We start with a nanobody sitting against its target, a GGDEF domain-containing protein from Bacillaceae.

Here is the target: YATPVYDQEGLIAIQGVLRDISEKVELQQRLEYKVTHDALTNVYNRGFFESQLDYFNWKRDVPVAVLICDVDELKLVNDHFGHRVGDSLIRETAKLLNSTVIENGIVARIGGDEFAVIFINTELLHIEKYLTDLRKEIDLFNSVSRPYRVKISVGYAYSPSSLGKMDALFVEADKKMYEEKIGKRKLVEL

And here is the starting design: EVQLVESGGGLVQPGGSLRLSCAASGFTSSGFVMAWFRQAPGKEREGVSGINLLTGSTYYADSVKGRFTISSDNAKNTVYLQMNSLRPEDTAVYYCARGLPSHHKWGDAEYYNYWGKGTLVTVSS

The predicted pose of the binder on its target:
């Protein structure tokens, strides 16, 4: 309602300020999303993952687990079918990880073919159930004919207390993931 | 304020030695792998050597194994790269980096959030 009286001009000015604030809030939310999320997969990015490791290491003590996941044979898929198909493999792996995660899980892509999950305020049995469900969902995904299969190597570590433990949890999870990866290479060669 | 400052670069003859130092300061975040990367003109940046400050594990590119040794002095927050038997192909700008790679990704620059400005190493007759 624009009119020539100063009160109505004041109302227009007030309305303009409210609209301007709303646009700024929306832009800030979009920028925050881009800073914290991986562009290919829309899960959290490496920077956000590292900030959460720091937070639970120094600021908040909870039962916690760290899980590291590596996408097997991504280079072979890229070489055979091109990077667009390899990107599809990465996207689908992220969807499977994220669709299976319980409410307190933080799923992140930490490298080209690596993902991590932080489970907060959790118990060891919840992690084992997550992995069981994830492998079922992977099997179901792989039951459909595609240029690639989703194959992952996984390791995790749990602590009932997060303060001062997050770096050691990451190292243990990484070690276990790599042991699984190497074990698969031995089986394939046989 | 987070800083990585490299030193020890210079001109050396083939077969010679140099010791690079990387002094770290202002770190309050996770990131316990420190690594040396190098970039020769016209080439991509490549991992040279790394050390996990938590476990003491060390990593080397195949091209430098047996010639280069990485070490740390935690009291000084400093990492060293001893470079022996230098070759002309070792000529590059050497960068110190700090991050949180998985161990088989230690040479992947994507995993490193903090970088020094680099120090030039020239191996020439």
């Amino acid at each position: 309602y624009a009119t020539p009286v100063y009160d109505q001009e004041g109302l227009i000015a007030i309305q303009g300020v409210l609209r301007d604030i709303s646009e700024k809030v929306e832009l800030q939310q979009r920028l925050e999303y881009k800073v914290t999320h991986d562009a290919l997969t829309n899960v959290y990015n490496r920077g956000f993952f590292e900030s959460q490791l720091d937070y639970f290491n120094w600021k908040r003590d909870v039962p916690v687990a760290v899980l590291i996941c590596d996408v097997d044979e991504l280079k072979l898929v890229n070489d055979h079918f091109g990077h667009r198909v390899g990107d599809s493999l990465i996207r689908e792996t992220a969807k499977l990880l994220n669709s299976t995660v319980i409410e307190n899980g933080i799923v992140a892509r930490i490298g080209g073919d690596e993902f991590a999950v932080i489970f907060i305020n959790t118990e060891l049995l919840h992690i084992e159930k997550y992995l069981t469900d994830l492998r079922k969902e992977i099997d179901l995904f792989n039951s459909v004919s595609r240029p690639y299969r989703v194959k992952i190597s996984v390791g995790y570590a749990y602590s009932p207390s997060s303060l001062g433990k997050m770096d050691a949890l990451f190292v243990e999870a990484d070690k276990k993931m790599y042991e699984e990866k190497i074990g698969k290479r031995k089986l394939v060669e046989l | 304020e987070v800083q990585l400052v490299e030193s020890g670069g210079g001109l050396v003859q083939p077969g010679g030695s140099l010791r690079l130092s990387c002094a770290a300061s202002g770190f309050t975040s996770s990131g316990f792998v420190m690594a040396w990367f190098r970039q020769a003109p016209g080439k991509e940046r490549e991992g040279v050597s790394g050390i996990n400050l938590l476990t003491g594990s060390t990593y080397y590119a195949d091209s430098v194994k047996g010639r280069f040794t990485i070490s740390s002095d935690n009291a000084k927050n400093t990492v060293y790269l001893q470079m022996n038997s230098l070759r002309p192909e070792d000529t590059a700008v050497y960068y110190c980096a700090r991050g949180l790679p998985s161990h088989h990704k230690w040479g992947d620059a994507e995993y490193y959030n903090y970088w020094g400005k680099g120090t030039l190493v020239t191996v020439s007759s």

Every structure and outcome we discuss comes from computer prediction, with nothing measured at the bench. Residues are numbered sequentially along each chain, not by an antibody scheme.

The nanobody faces a largely acidic surface. From CDR1 and CDR2, Ser30 hydrogen-bonds to the target's Asp54 and Asp167, while Phe32 and Leu54 rest on that same Asp167. CDR3 supplies the remaining contacts, reaching from the target's helices at Glu50, Phe170, Asp174 and Tyr178 to its strands and loop at Asp70 and Ile110 through Glu114. We compare each mutant with the parent, meaning the best design so far.

## Mutant 1: position 111

Tyr111→Phe is predicted to diminish binding sharply. The tyrosine lies against the target's Ile110 and Gly111 and hydrogen-bonds to its Glu114. Phenylalanine keeps the ring, yet the nanobody can no longer be placed reliably. Only the hydroxyl is missing, so its bond probably matters.

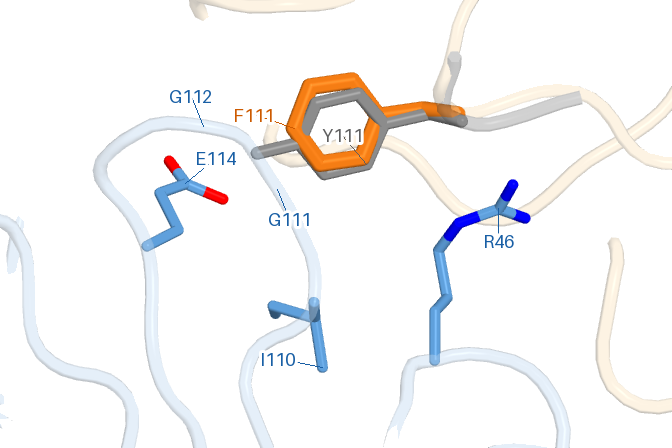
Tyr111→Phe near the target's Ile110, Gly111 and Glu114, with the old side chain gray, the new one orange and target residues blue. Each close-up shows one of several predicted models, with close polar atoms joined by dashes; the discussion ignores those that don't recur across predictions.

## Mutant 2: positions 104 and 105

With His104→Tyr + Lys105→Asn, predicted binding diminishes greatly. In the parent, the histidine hydrogen-bonds to the target's Asp70 and touches its Tyr178, and the lysine forms a salt bridge with its Asp113. The mutant has no dependable pose. Losing partners for those acids may be the cause, but we cannot separate the swaps.

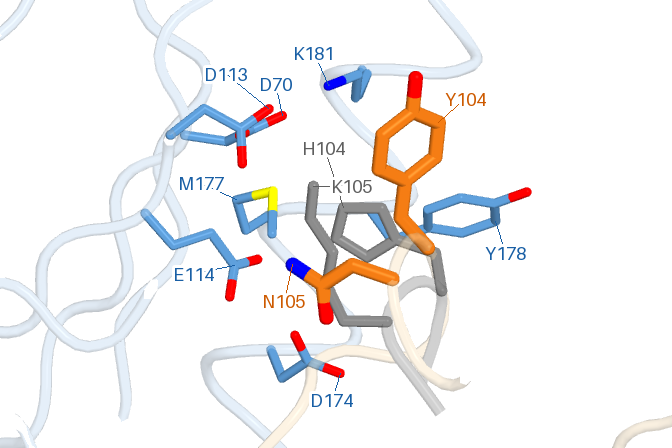
His104→Tyr + Lys105→Asn beside the target's Asp70, Asp113 and Tyr178.

## Mutant 3: position 111

Next comes Tyr111→Arg, predicted to diminish binding severely. Arginine might seem a natural partner for the target's Glu114, but no convincing complex emerges. Apparently a positive charge cannot stand in for the tyrosine's ring and hydroxyl.

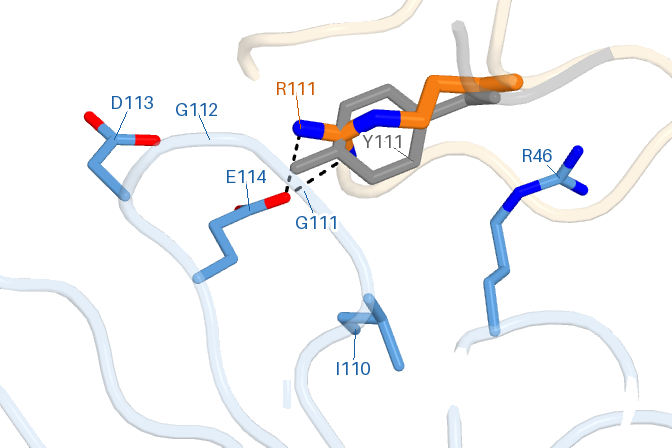
Tyr111→Arg among the target's Arg46, Ile110 and Glu114.

## Mutant 4: position 103

His103→Ile is predicted to boost binding. We give up a side-chain hydrogen bond to the target's Asp174 but keep the backbone one, and packing spreads from its Tyr178 to its Asp174 and Lys175. Elsewhere, the binder's Phe32 picks up target Phe170, and its His104 picks up target Lys181. A close fit along this helix seems worth more than the lost bond. This mutant becomes the parent.

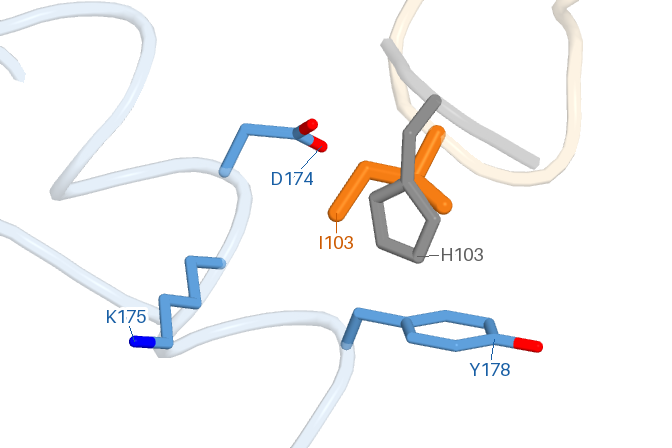
His103→Ile against the target's Asp174, Lys175 and Tyr178.

## Mutant 5: position 54

Leu54→Ile leaves predicted binding about level. Both isomers rest on the target's Asp167, which suggests that either shape fits. The binder's Ser30 loses its hydrogen bond to that aspartate at no evident cost. We keep the parent.

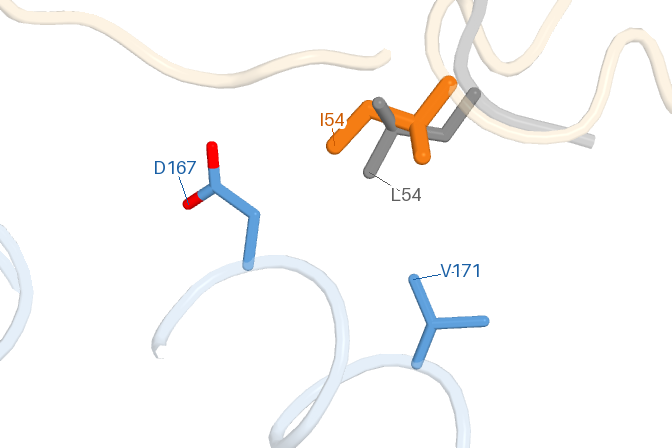
Leu54→Ile next to the target's Asp167 and Val171.

## Mutant 6: position 111

Tyr111→Arg, now alongside Ile103, is predicted to diminish binding steeply. The parent's tyrosine both presses on and bonds to the target's Glu114, whereas with arginine the docking is uncertain. The gain at position 103 evidently cannot cover the loss.

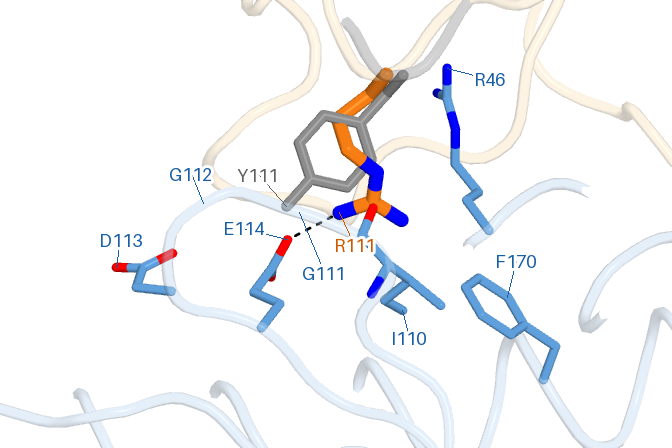
Tyr111→Arg with the target's Arg46, Ile110, Glu114 and Phe170.

## Mutant 7: position 100

The prediction for Leu100→Trp is diminished binding. Leucine sits against the target's Glu50 and Phe170. Tryptophan keeps Glu50, reaches the target's Leu53 and Asp54, and hydrogen-bonds to its Asp167, but leaves Phe170. The binder's His104 also slips off target Lys181. The new contacts may be a poor trade for nonpolar packing on that aromatic ring.

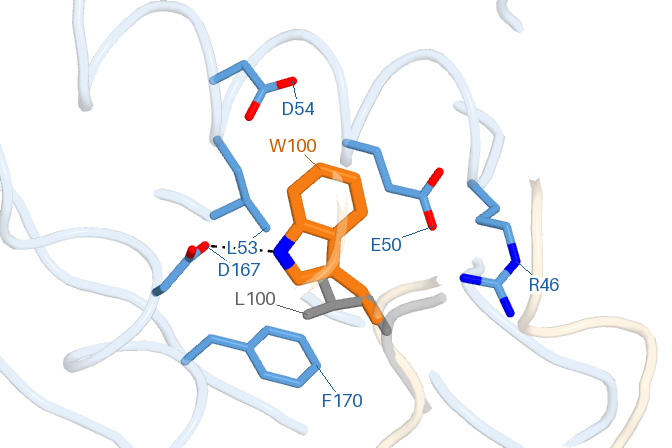
Leu100→Trp amid the target's Glu50, Leu53, Asp54, Asp167 and Phe170.

## Mutant 8: position 29

Ser29→His makes little difference to predicted binding. Serine only grazes the target's Asp54, while histidine leans on its Trp58. The binder's Ser30 meanwhile loses its bond to target Asp167. Perhaps these changes cancel, or perhaps neither counts for much. The parent stays.

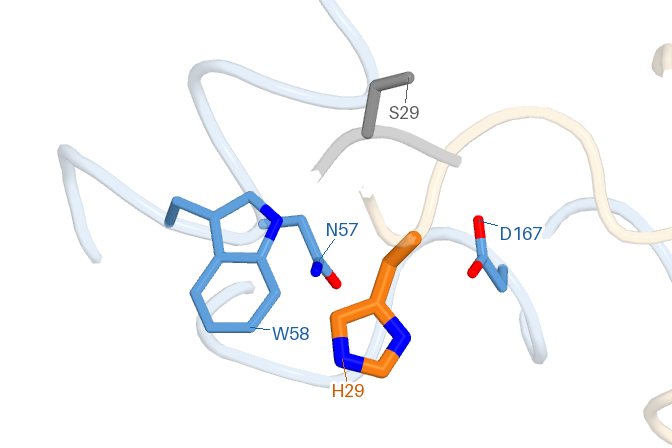
Ser29→His near the target's Asn57, Trp58 and Asp167, with the old binder laid onto the new pose.

## Mutant 9: positions 32 and 101

Together, Phe32→Lys + Pro101→Leu are predicted to diminish binding drastically. The phenylalanine covers the target's Asp167, Phe170 and Val171, and the proline just brushes Phe170. The mutant yields no trustworthy placement. Lysine may suit that partly nonpolar patch badly, or removing proline may loosen CDR3; we cannot tell which.

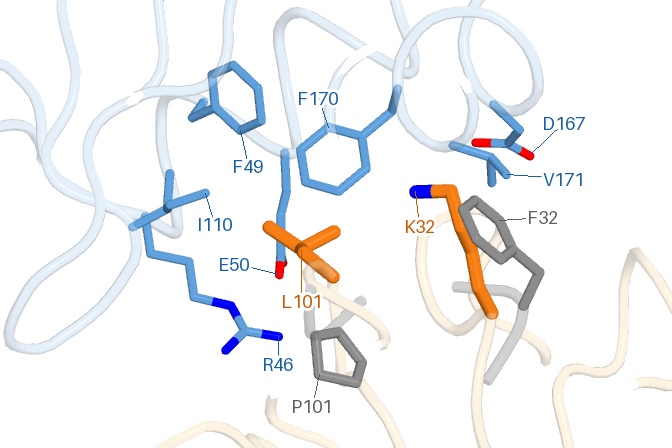
Phe32→Lys + Pro101→Leu around the target's Asp167, Phe170 and Val171.

## Mutant 10: positions 54 and 102

Leu54→Ile + Ser102→Thr gives a predicted boost in binding. Position 54 still rests on the target's Asp167. Threonine keeps serine's hydrogen bond to target Glu114 and, with an extra methyl, now packs against Glu114 and Asp174. The binder's His104 gains its own bond to that glutamate. Since the isoleucine swap alone is neutral in this parent, threonine is the likely contributor. Both swaps are carried forward.

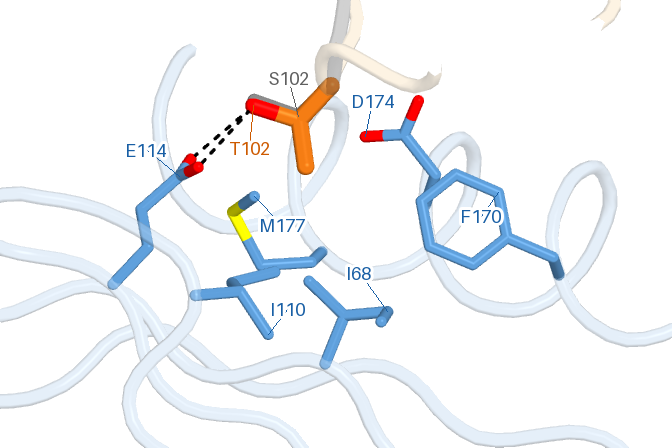
Ser102→Thr beside the target's Glu114, Asp174 and Met177.

## Mutant 11: positions 32 and 52

For Phe32→Gly + Asn52→Asp, we see greatly diminished binding in the prediction. Glycine abandons the ring's contacts with the target's Asp167, Phe170 and Val171, although the binder's Gly31 gains a backbone bond to Asp167. Position 52 hardly reaches target Val171 either way. The missing ring is the obvious suspect, but added negative charge could also hurt.

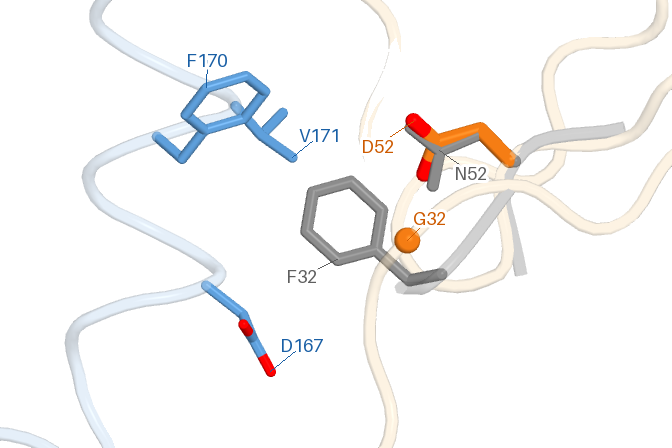
Phe32→Gly + Asn52→Asp facing the target's Asp167, Phe170 and Val171.

## Mutant 12: position 111

On the current parent, Tyr111→Arg is predicted to diminish binding. The drop is less severe this time, and we have a pose to inspect. Arginine makes a salt bridge with the target's Glu114 and a hydrogen bond to its Ile110 backbone. However, it loses tyrosine's packing on target Ile110 and Gly111 and approaches the target's positive Arg46. Those costs plausibly outweigh the bridge.

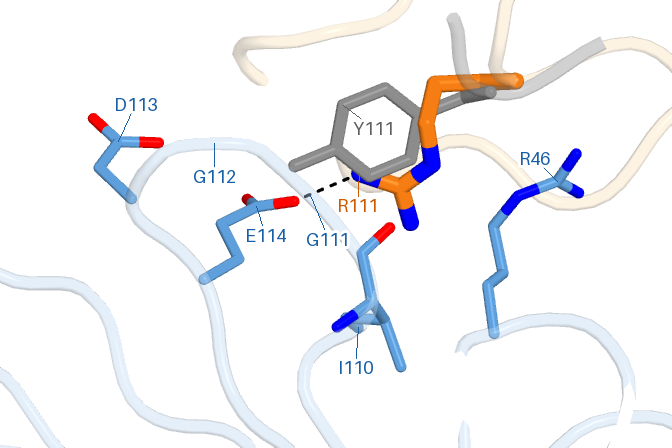
Tyr111→Arg near the target's Arg46, Ile110, Gly111 and Glu114.

## Mutant 13: position 30

Ser30→Gly is predicted to boost binding. Serine's backbone and side-chain bonds to the target's Asp54 disappear, and glycine makes no lasting contact, while the binder's Thr55 settles onto target Val171. The local contacts don't explain the gain, though a more flexible CDR1 might let neighboring loops sit better. This is our new parent.

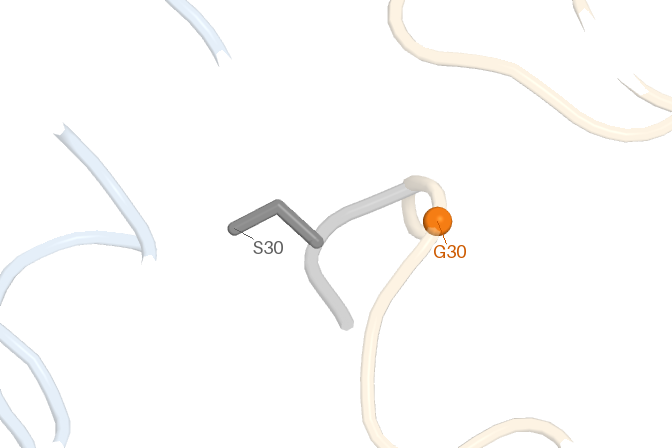
Ser30→Gly, with the old binder laid onto the new pose and no target residue near enough to draw.

## Mutant 14: position 54

Ile54→Asp strongly diminishes predicted binding. Where isoleucine lies against the target's Asp167, we now have two negative charges side by side. The likely repulsion seems to unsettle distant contacts too: the binder's Thr55 and Ile103 come off target Val171 and Tyr178, respectively, and its His104 loses the bond to target Asp70.

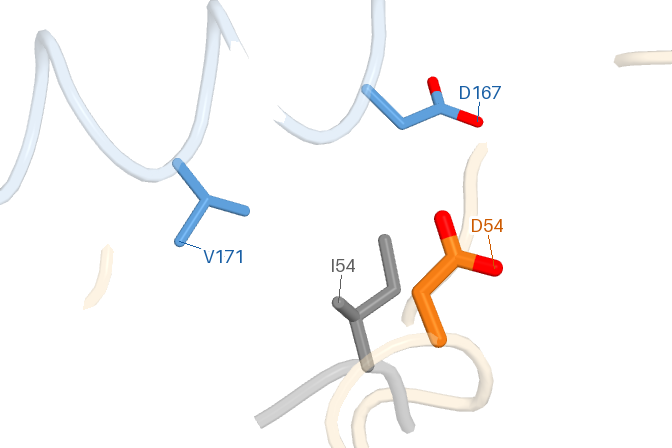
Ile54→Asp next to the target's Asp167 and Val171.

## Mutant 15: positions 28 and 102

Now take Thr28→Tyr + Thr102→His, predicted to diminish binding by a wide margin. The binder's Thr28 only skims the target's Trp58, but Thr102 nestles against target Glu114, Asp174 and Met177. A histidine ring may be too large for that space, although with two swaps and no reliable structure, this remains a guess.

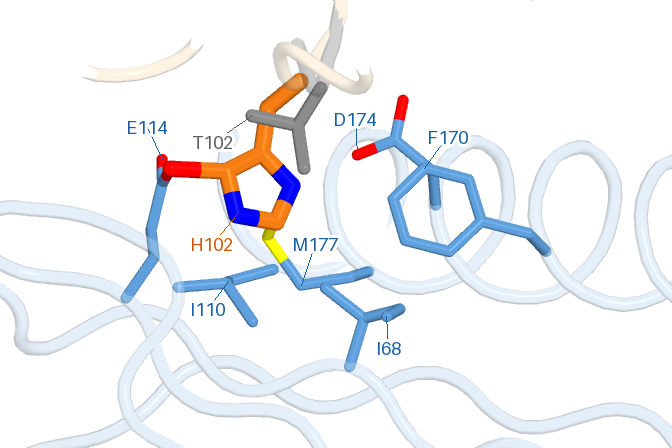
Thr102→His among the target's Glu114, Asp174 and Met177.

## Mutant 16: positions 103 and 105

Ile103→Val + Lys105→Arg is predicted to diminish binding. Valine retains the backbone bond to the target's Asp174 but loses the packing on its Asp174, Lys175 and Tyr178. Arginine preserves the salt bridge to target Asp113 but no longer lies against Glu114. The binder's His104 also stops packing against target Asp70. Both swaps thin the interface, so either could be responsible.

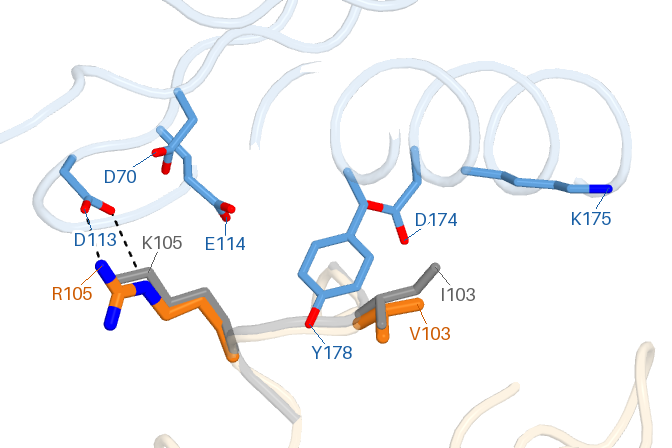
Ile103→Val + Lys105→Arg with the target's Asp113, Glu114, Asp174, Lys175 and Tyr178.

## Mutant 17: position 102

With Thr102→Ser, binding is predicted to diminish sharply. The hydrogen bond to the target's Glu114 survives, but packing on its Glu114, Asp174 and Met177 vanishes. The binder's His104 loses its bond to that glutamate, and its Thr55 leaves target Val171. This swap isolates threonine's methyl, which appears to fill a small space and steady the loop.

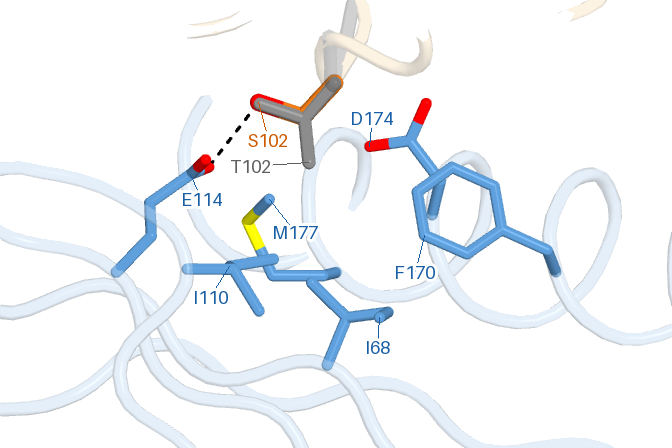
Thr102→Ser beside the target's Glu114, Asp174 and Met177.

## What this target wants

The best design carries Ser30→Gly + Leu54→Ile + Ser102→Thr + His103→Ile. It is predicted to bind far better than the start, with a confidently modelled interface.

Here is its sequence: EVQLVESGGGLVQPGGSLRLSCAASGFTSGGFVMAWFRQAPGKEREGVSGINLITGSTYYADSVKGRFTISSDNAKNTVYLQMNSLRPEDTAVYYCARGLPTIHKWGDAEYYNYWGKGTLVTVSS

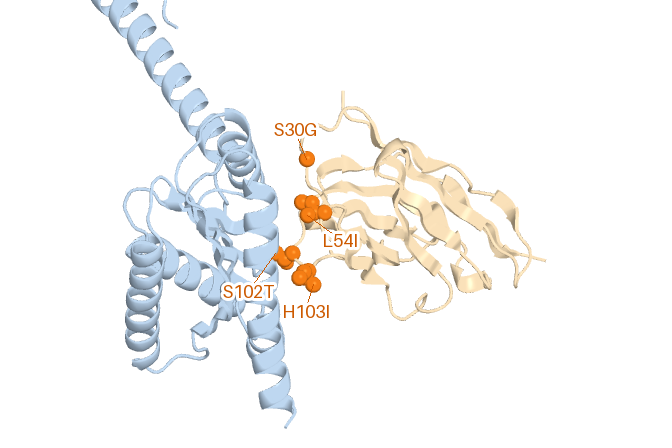
The whole final complex, with the target pale blue, the binder pale orange and side chains that differ from the start as orange spheres.

The predictions favor a CDR3 that combines hydrogen bonds with close packing: threonine at 102, isoleucine at 103 along the target's helix, and tyrosine at 111 offering its hydroxyl to target Glu114. They also support keeping the binder's His104 and Lys105 opposite target Asp70 and Asp113, though neither is changed alone.

Around that core, they favor nonpolar side chains: leucine at 100, probably phenylalanine at 32, and leucine or isoleucine at 54. Glycine is preferred to serine at 30, and position 29 tolerates histidine.

They argue against an acid beside the target's Asp167, arginine or phenylalanine at binder position 111, tryptophan at 100, and trimming the side chain at 102 or, probably, 103. Acidic as this surface is, a new salt bridge or hydrogen bond does not seem to repay lost packing in these models.